The target is a barstar (barnase inhibitor) domain-containing protein from Pseudomonadota.

Target sequence: MSDLCRRLQNVQEAGVYRLNCPLADLRESAAECGFAMFEADIAAASGKGEVLAELARAIAAPDWFGHNWDALADTLGDLSWRPAPGYVLLLHGESSGEPRLDNVLDATVSFWELQHKAFWVFFA

Starting binder: SLSPEAREVVRRHEELLARARAGEGSREELRREFEALFRELARVYPGRVLYRRDPETGFYPPRLFAQ

Here is the predicted structure of the unmutated complex.
Amino acid sequence: MSDLCRRLQNVQEAGVYRLNCPLADLRESAAECGFAMFEADIAAASGKGEVLAELARAIAAPDWFGHNWDALADTLGDLSWRPAPGYVLLLHGESSGEPRLDNVLDATVSFWELQHKAFWVFFA
Amino acid sequence: SLSPEAREVVRRHEELLARARAGEGSREELRREFEALFRELARVYPGRVLYRRDPETGFYPPRLFAQ
Repeated sequence: MSDLCRRLQNVQEAGVYRLNCPLADLRESAAECGFAMFEADIAAASGKGEVLAELARAIAAPDWFGHNWDALADTLGDLSWRPAPGYVLLLHGESSGEPRLDNVLDATVSFWELQHKAFWVFFA
Repeated sequence: SLSPEAREVVRRHEELLARARAGEGSREELRREFEALFRELARVYPGRVLYRRDPETGFYPPRLFAQ
């Protein structure tokens, strides 16, 4: 078991992080742990609508996704179409300028911690 | 435990985070300083460091967990 896989399994350490390792290492560690991994590229997104669209695509959001921040929070707190022992969300880009995104991600981490699952967010 | 060099970089991170939380300095200046310390810690400390977002400031200080 890789060191990163061991760290990913620690539910209390799950949270929002800056990625400081090669993407391949993260992908390999998530796969080793059996974690579901979602990747979204928001670097070129210019505002709420494009960020929501990229995230919806990345998580394969179901048809009922409403394309607003509350709907994103509900969707990330569901993930019933992708059951897993834990989750990794990799975001290419920065969250600055989208404070509602930060709030949704923080709430998502907290929700899954109460369900005894690690939800990790890495910005790359 | 940490080498003297790495411990000094961690101390500078802690000071910078405290300044950011106090609202001291411009956002752009703080960003440049955090980036410089991120690079310096990577250079002097070979182990894995997790950089968890501080929700108060939005910056990513290092997180070295006690064993």

Every structure and every effect on binding described here is a computer prediction, not a measurement.

Q: The binder's Arg48, on its first strand, forms a salt bridge with target Asp3. What happens if we change arginine 48 to aspartate?

A: The variant ranks better and becomes the current lead. Asp48 sits near the like charge of target Asp3 but pairs with target Arg7, while binder Arg63 gains a salt bridge to target Glu13. A long, positive side chain may be a poor fit so near Arg7.

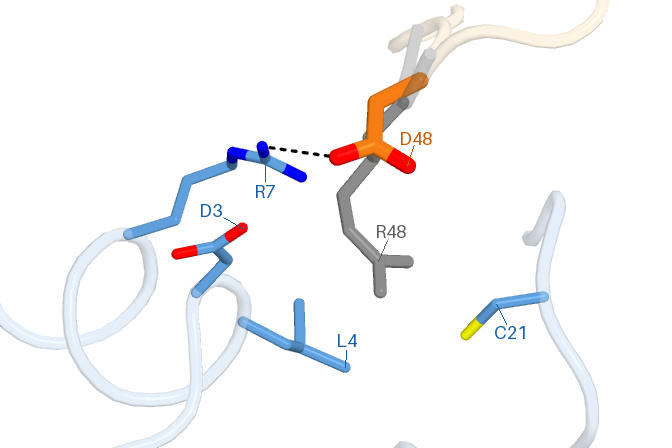
Arginine 48 to aspartate, with the old side chain gray, the new one orange, and target Asp3, Leu4, Arg7 and Cys21 blue. Each close-up shows one of several predicted models, with close polar atoms joined by dashes; the discussion ignores those that don't recur across predictions.

Q: Ala66, on the binder's second strand, has no steady contact with the target. What about alanine 66 to valine?

A: The modelled interface improves, and the change is kept. Val66 rests against target Asp3, perhaps filling space that alanine cannot reach. Binder Asp48 now lies against target Cys21, near Asp25. Both recently gained salt bridges disappear, so neither seems essential.

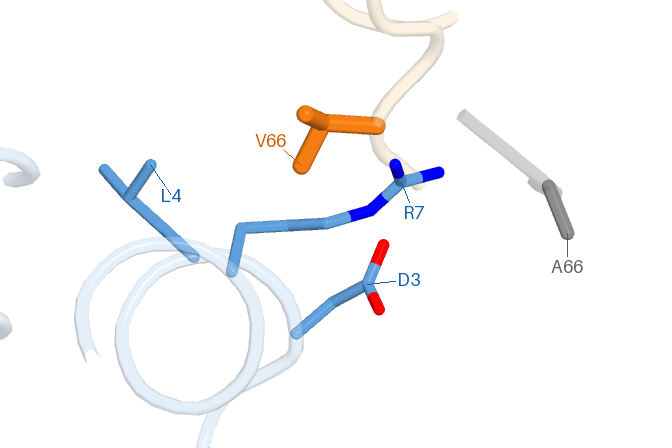
Alanine 66 to valine beside target Asp3, Leu4 and Arg7, with the old binder laid onto the new pose.

Q: Binder Tyr51 shares a backbone hydrogen bond with target Arg18 and touches Asn20, while binder Leu64 lies against target Glu13, Tyr17 and Trp120. How do tyrosine 51 to phenylalanine and leucine 64 to isoleucine fare together?

A: This variant is predicted to bind more tightly and takes over as the current lead. Phe51 retains its contacts and adds packing against target Arg18, Ile64 additionally reaches target Arg7, and binder Phe38 picks up target Leu19. Snugger packing is a plausible reason, though neither change can be credited alone.

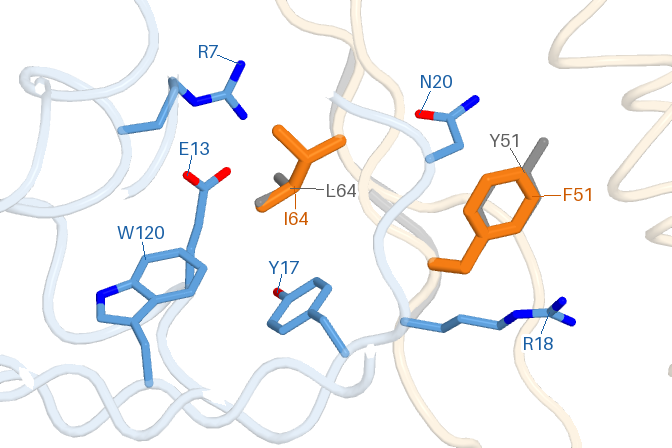
Tyrosine 51 to phenylalanine and leucine 64 to isoleucine, among target Arg7, Glu13, Tyr17, Arg18, Asn20 and Trp120.

Q: From the binder's second helix, Phe38 covers target Arg18, Leu19 and Asn20. What would you expect from phenylalanine 38 to tryptophan?

A: It ranks far worse than the current lead. The binder shifts, Trp38 touches only target Arg18, and binder Glu35 loses its salt bridge to that arginine. The double ring is probably too bulky for this spot.

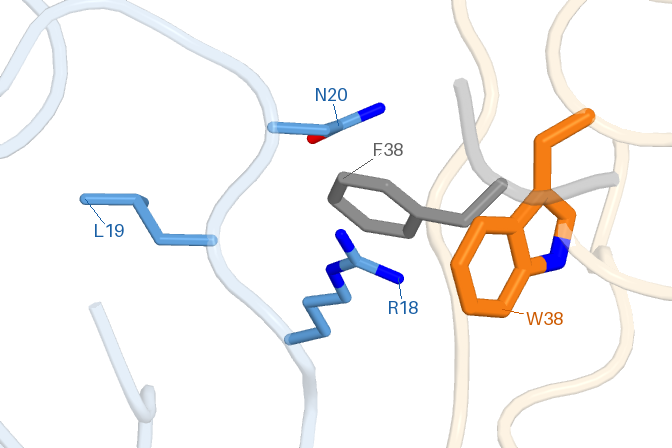
Phenylalanine 38 to tryptophan, with target Arg18, Leu19 and Asn20.

Q: Take the same Phe38 along with the binder's loop residue Tyr60, which rests on target Val16, Tyr17 and Arg18. What follows from phenylalanine 38 to tyrosine plus tyrosine 60 to valine?

A: The pair is predicted to be very harmful, and the binder can no longer be placed reliably. An added hydroxyl at 38 might be hard to accommodate, or valine might cover too little at 60, but we cannot separate the two.

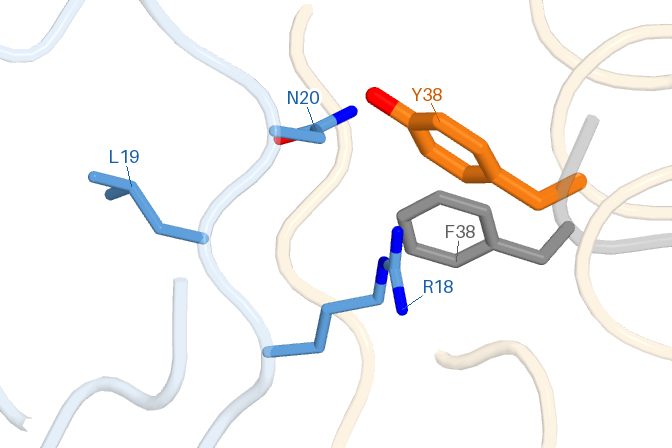
Phenylalanine 38 to tyrosine, with target Arg18, Leu19 and Asn20.

Q: Binder Arg52 hydrogen-bonds to the backbone of target Ala14 and, like Tyr60, leans on target Tyr17. Suppose we combine arginine 52 to tyrosine with tyrosine 60 to aspartate?

A: The variant ranks far worse, with no trustworthy binding position from which to read contacts. Losing arginine's hydrogen bond could matter, as could putting a small, charged group where an aromatic ring packs.

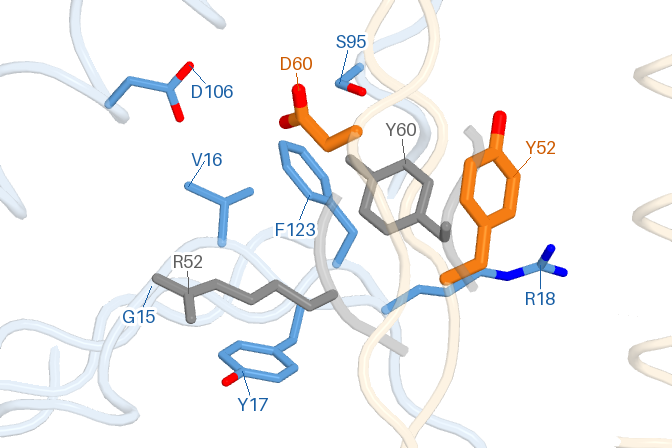
Arginine 52 to tyrosine and tyrosine 60 to aspartate, laid onto the earlier design's pose near target Gly15, Val16, Tyr17 and Arg18.

Q: Binder Phe51 pairs with the backbone of target Arg18 and lies against Arg18 and Asn20. What does phenylalanine 51 to histidine do?

A: The variant is predicted to bind more weakly. His51 preserves the backbone bond and the Asn20 contact, but the packing against Arg18 goes and the binder shifts. A smaller, more polar ring seems to cover this surface less well.

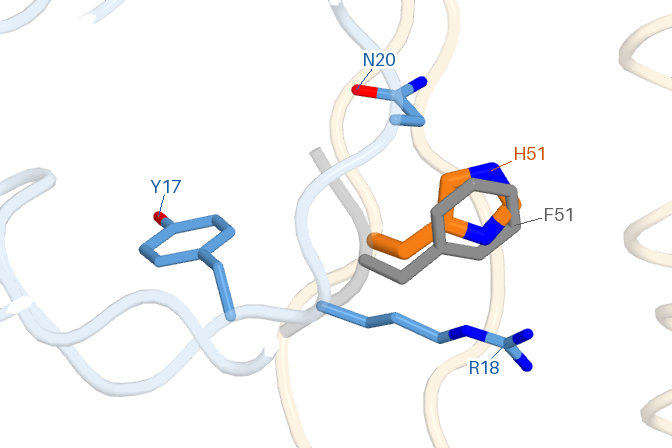
Phenylalanine 51 to histidine, next to target Tyr17, Arg18 and Asn20.

Q: Next door on the binder's strand, Leu50 touches target Tyr17 and Phe122. How about leucine 50 to aspartate?

A: The modelled interface deteriorates sharply. Asp50 still touches target Tyr17 and gains a salt bridge with Arg7, but it loses Phe122 and sits near the target's negative Glu13. The ion pair apparently cannot repay the cost of putting a charge into an aromatic patch.

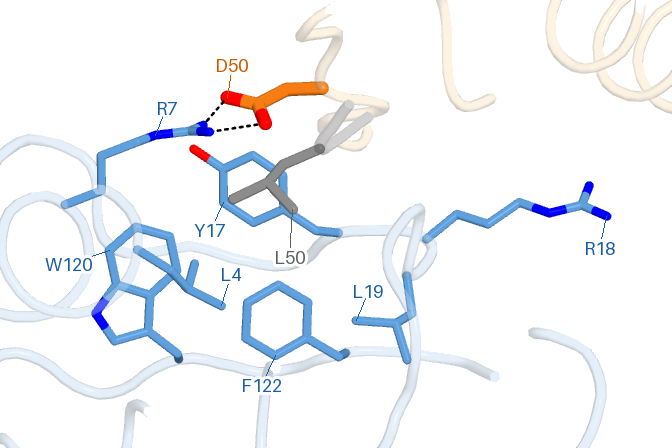
Leucine 50 to aspartate, among target residues including Arg7, Tyr17, Trp120 and Phe122.

Q: Return to binder Arg52 and its contacts with target Ala14 and Tyr17. What comes of arginine 52 to leucine on its own?

A: It is predicted to be very harmful. Leu52 still meets Tyr17, but its side chain cannot donate a hydrogen bond to Ala14, and binder Gln67 loses its bond to target Asp3. This suggests that arginine's polar tip supplies something packing alone does not.

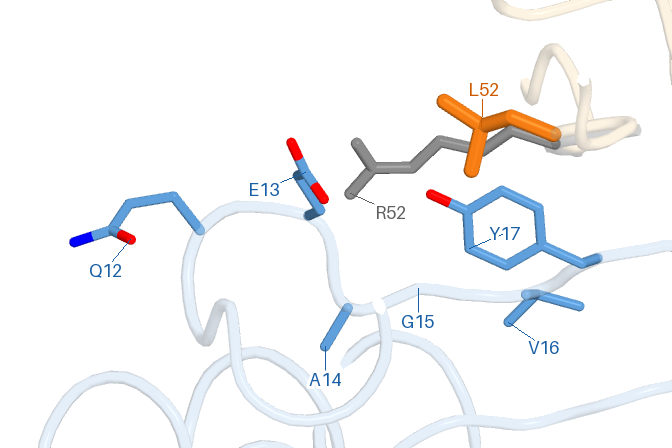
Arginine 52 to leucine, along the target stretch from Gln12 to Tyr17.

Q: In the binder's loop, Arg53 pairs backbone to backbone with target Val16, touches Val16 and Asp102, and forms a salt bridge with Asp106. What if we change arginine 53 to tyrosine?

A: The variant ranks far worse, and its placement on the target becomes uncertain. The two target aspartates probably favor a long, positive side chain over a neutral ring.

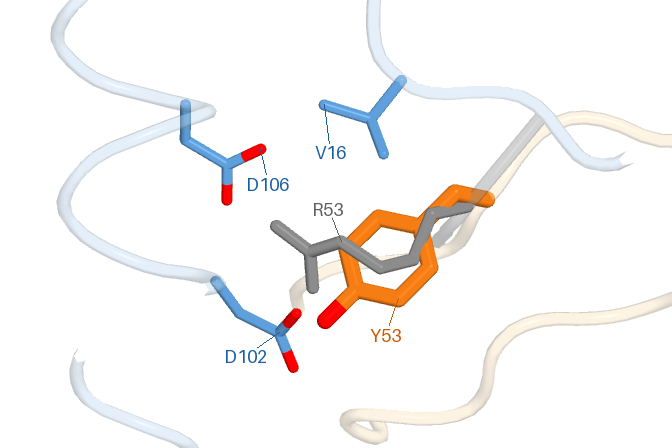
Arginine 53 to tyrosine, laid onto the earlier design's pose beside target Val16, Asp102 and Asp106.

Q: Glu35, on the binder's second helix, forms a salt bridge with target Arg18. How does glutamate 35 to glutamine turn out?

A: Binding is predicted to be weaker. Gln35 finds no lasting partner, and binder Phe38 and Phe51 lose their packing against target Leu19 and Arg18, respectively. Since glutamine is about the size of glutamate, the missing charge is the likely cause.

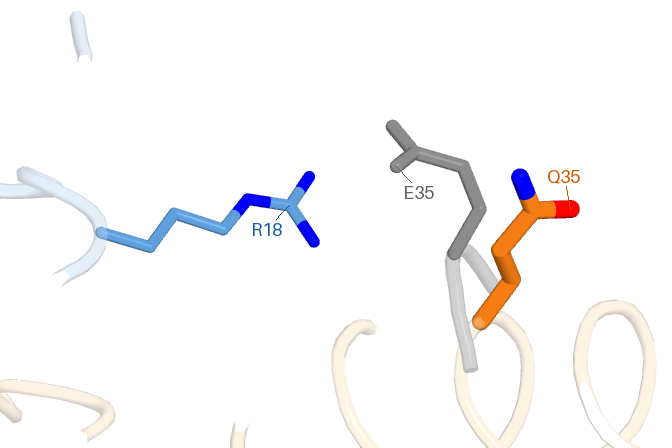
Glutamate 35 to glutamine, with target Arg18.

Q: Binder Asp48 touches target Cys21 and sits near the like charge of target Asp25. What is the effect of aspartate 48 to asparagine?

A: It is predicted to be harmless but brings no gain, so the current lead keeps aspartate. Asn48 still touches Cys21, suggesting that a negative charge is dispensable here and that the earlier benefit comes from removing arginine.

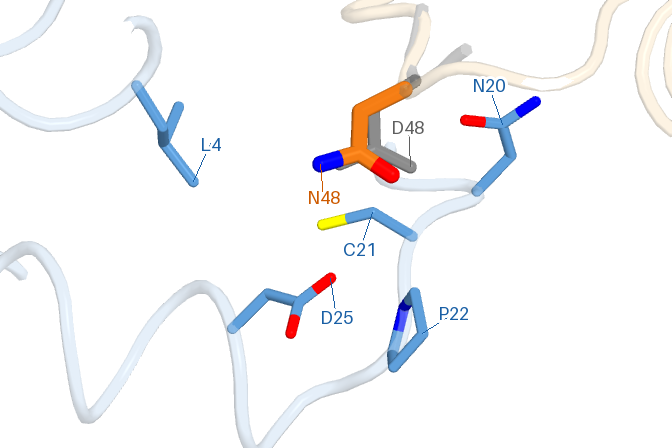
Aspartate 48 to asparagine, near target Leu4, Asn20, Cys21, Pro22 and Asp25.

Q: Binder Val49 hydrogen-bonds through its backbone to target Asn20, and binder Ile64 contacts target Arg7, Glu13, Tyr17 and Trp120. Where do valine 49 to tyrosine and isoleucine 64 to leucine take us?

A: The modelled interface deteriorates greatly. Tyr49 keeps the backbone bond, while Leu64 lets go of Arg7 and Trp120. Isoleucine's branching may fit better, but leucine also appears in earlier leads, so the bulky tyrosine could contribute in a way the contacts do not reveal.

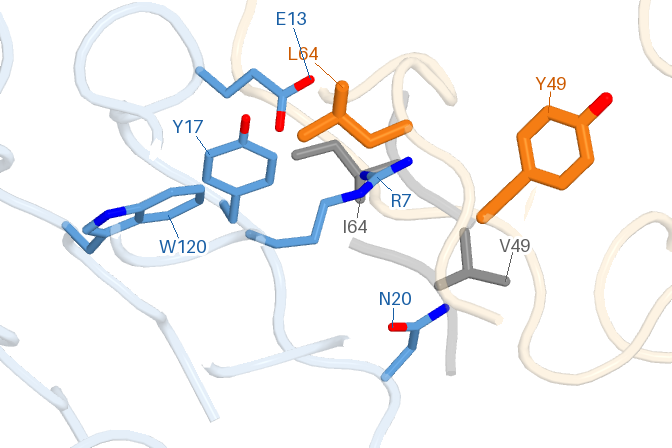
Valine 49 to tyrosine and isoleucine 64 to leucine, with target Arg7, Glu13, Tyr17, Asn20 and Trp120.

Q: Stay with binder Ile64 and that same target patch. What about isoleucine 64 to proline?

A: The variant is predicted to bind much more weakly. Pro64 holds no steady contact with the target. Proline lacks a backbone amide hydrogen and restricts the chain, so it may distort the second strand as well as giving up the packing.

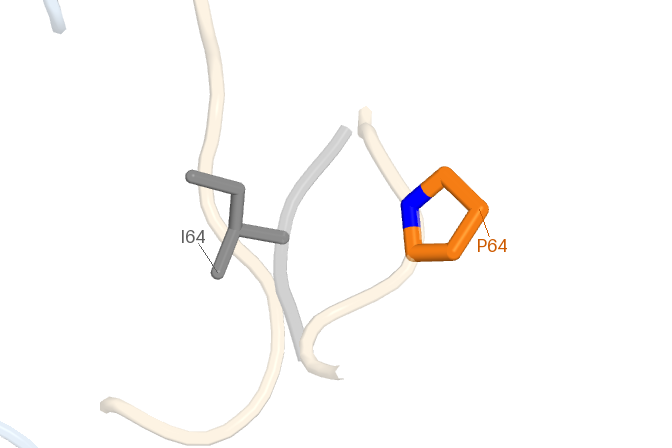
Isoleucine 64 to proline, with the old binder laid onto the new pose and no target residue near enough to draw.

Q: At the binder's C-terminus, Gln67 makes a backbone hydrogen bond to target Asp3. What does glutamine 67 to lysine bring?

A: It ranks about the same and is not kept. Lys67 only grazes Asp3, forming no salt bridge despite the opposite charges. A chain end may be too mobile to contribute much.

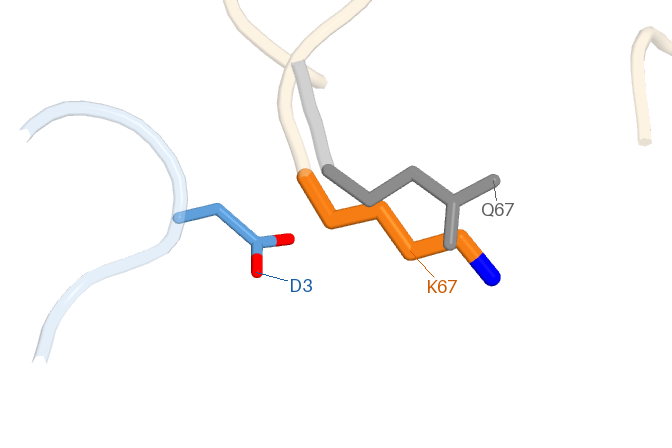
Glutamine 67 to lysine, beside target Asp3.

Q: Binder Asp48 rests on target Cys21, and binder Tyr60 on target Val16, Tyr17 and Arg18. What happens with aspartate 48 to alanine and tyrosine 60 to tryptophan?

A: Together they are predicted to be harmless, and the current lead stands. Ala48 retains Cys21, while Trp60 keeps the tyrosine's contacts and adds target Phe123, with no net gain. Both positions seem to tolerate these side chains, although opposing effects could be cancelling.

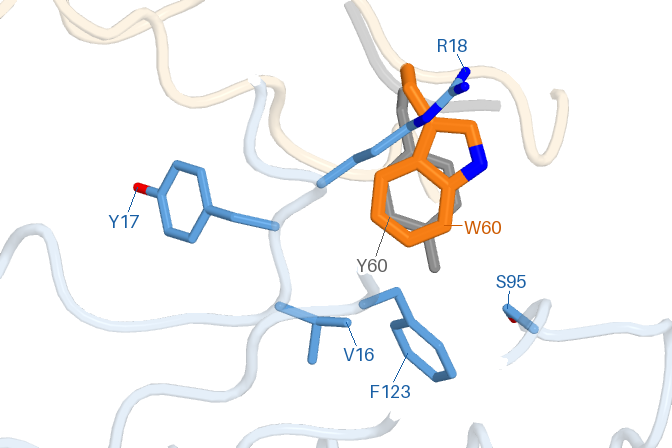
Tyrosine 60 to tryptophan, among target Val16, Tyr17, Arg18, Ser95 and Phe123.

The best design overall is the third variant, which ranks far better than the start. It carries arginine 48 to aspartate, tyrosine 51 to phenylalanine, leucine 64 to isoleucine and alanine 66 to valine, and its interface is predicted with confidence.

Final binder: SLSPEAREVVRRHEELLARARAGEGSREELRREFEALFRELARVYPGDVLFRRDPETGFYPPRIFVQ

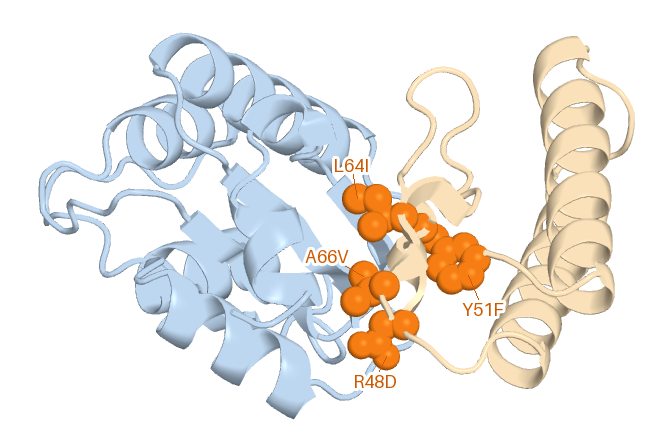
The whole final complex, with the target pale blue, the binder pale orange and the side chains that differ from the start as orange spheres.

What, then, does this target want? The predictions favor a binder whose residues 49 to 53 run along target Val16 to Asn20, held by backbone hydrogen bonds. Around that strand they favor hydrophobic side chains of the right size: binder Phe38 and Phe51 over target Arg18 and Asn20, and binder Leu50 and Ile64 against the target's aromatic Tyr17, Phe122 and Trp120. Valine helps at binder position 66, and an aromatic ring appears suitable at 60, though that position is only ever changed alongside another.

The favored polar anchors are binder Glu35 to target Arg18, binder Arg52 to the backbone of target Ala14, and binder Arg53 to target Asp106. There is more freedom at binder position 67, and at 48 among smaller side chains. On the binder, the predictions argue against arginine at 48, extra bulk at 38, a negative charge at 50, histidine at 51, proline at 64, tyrosine at 49 combined with leucine at 64, and neutral replacements for the charged anchors.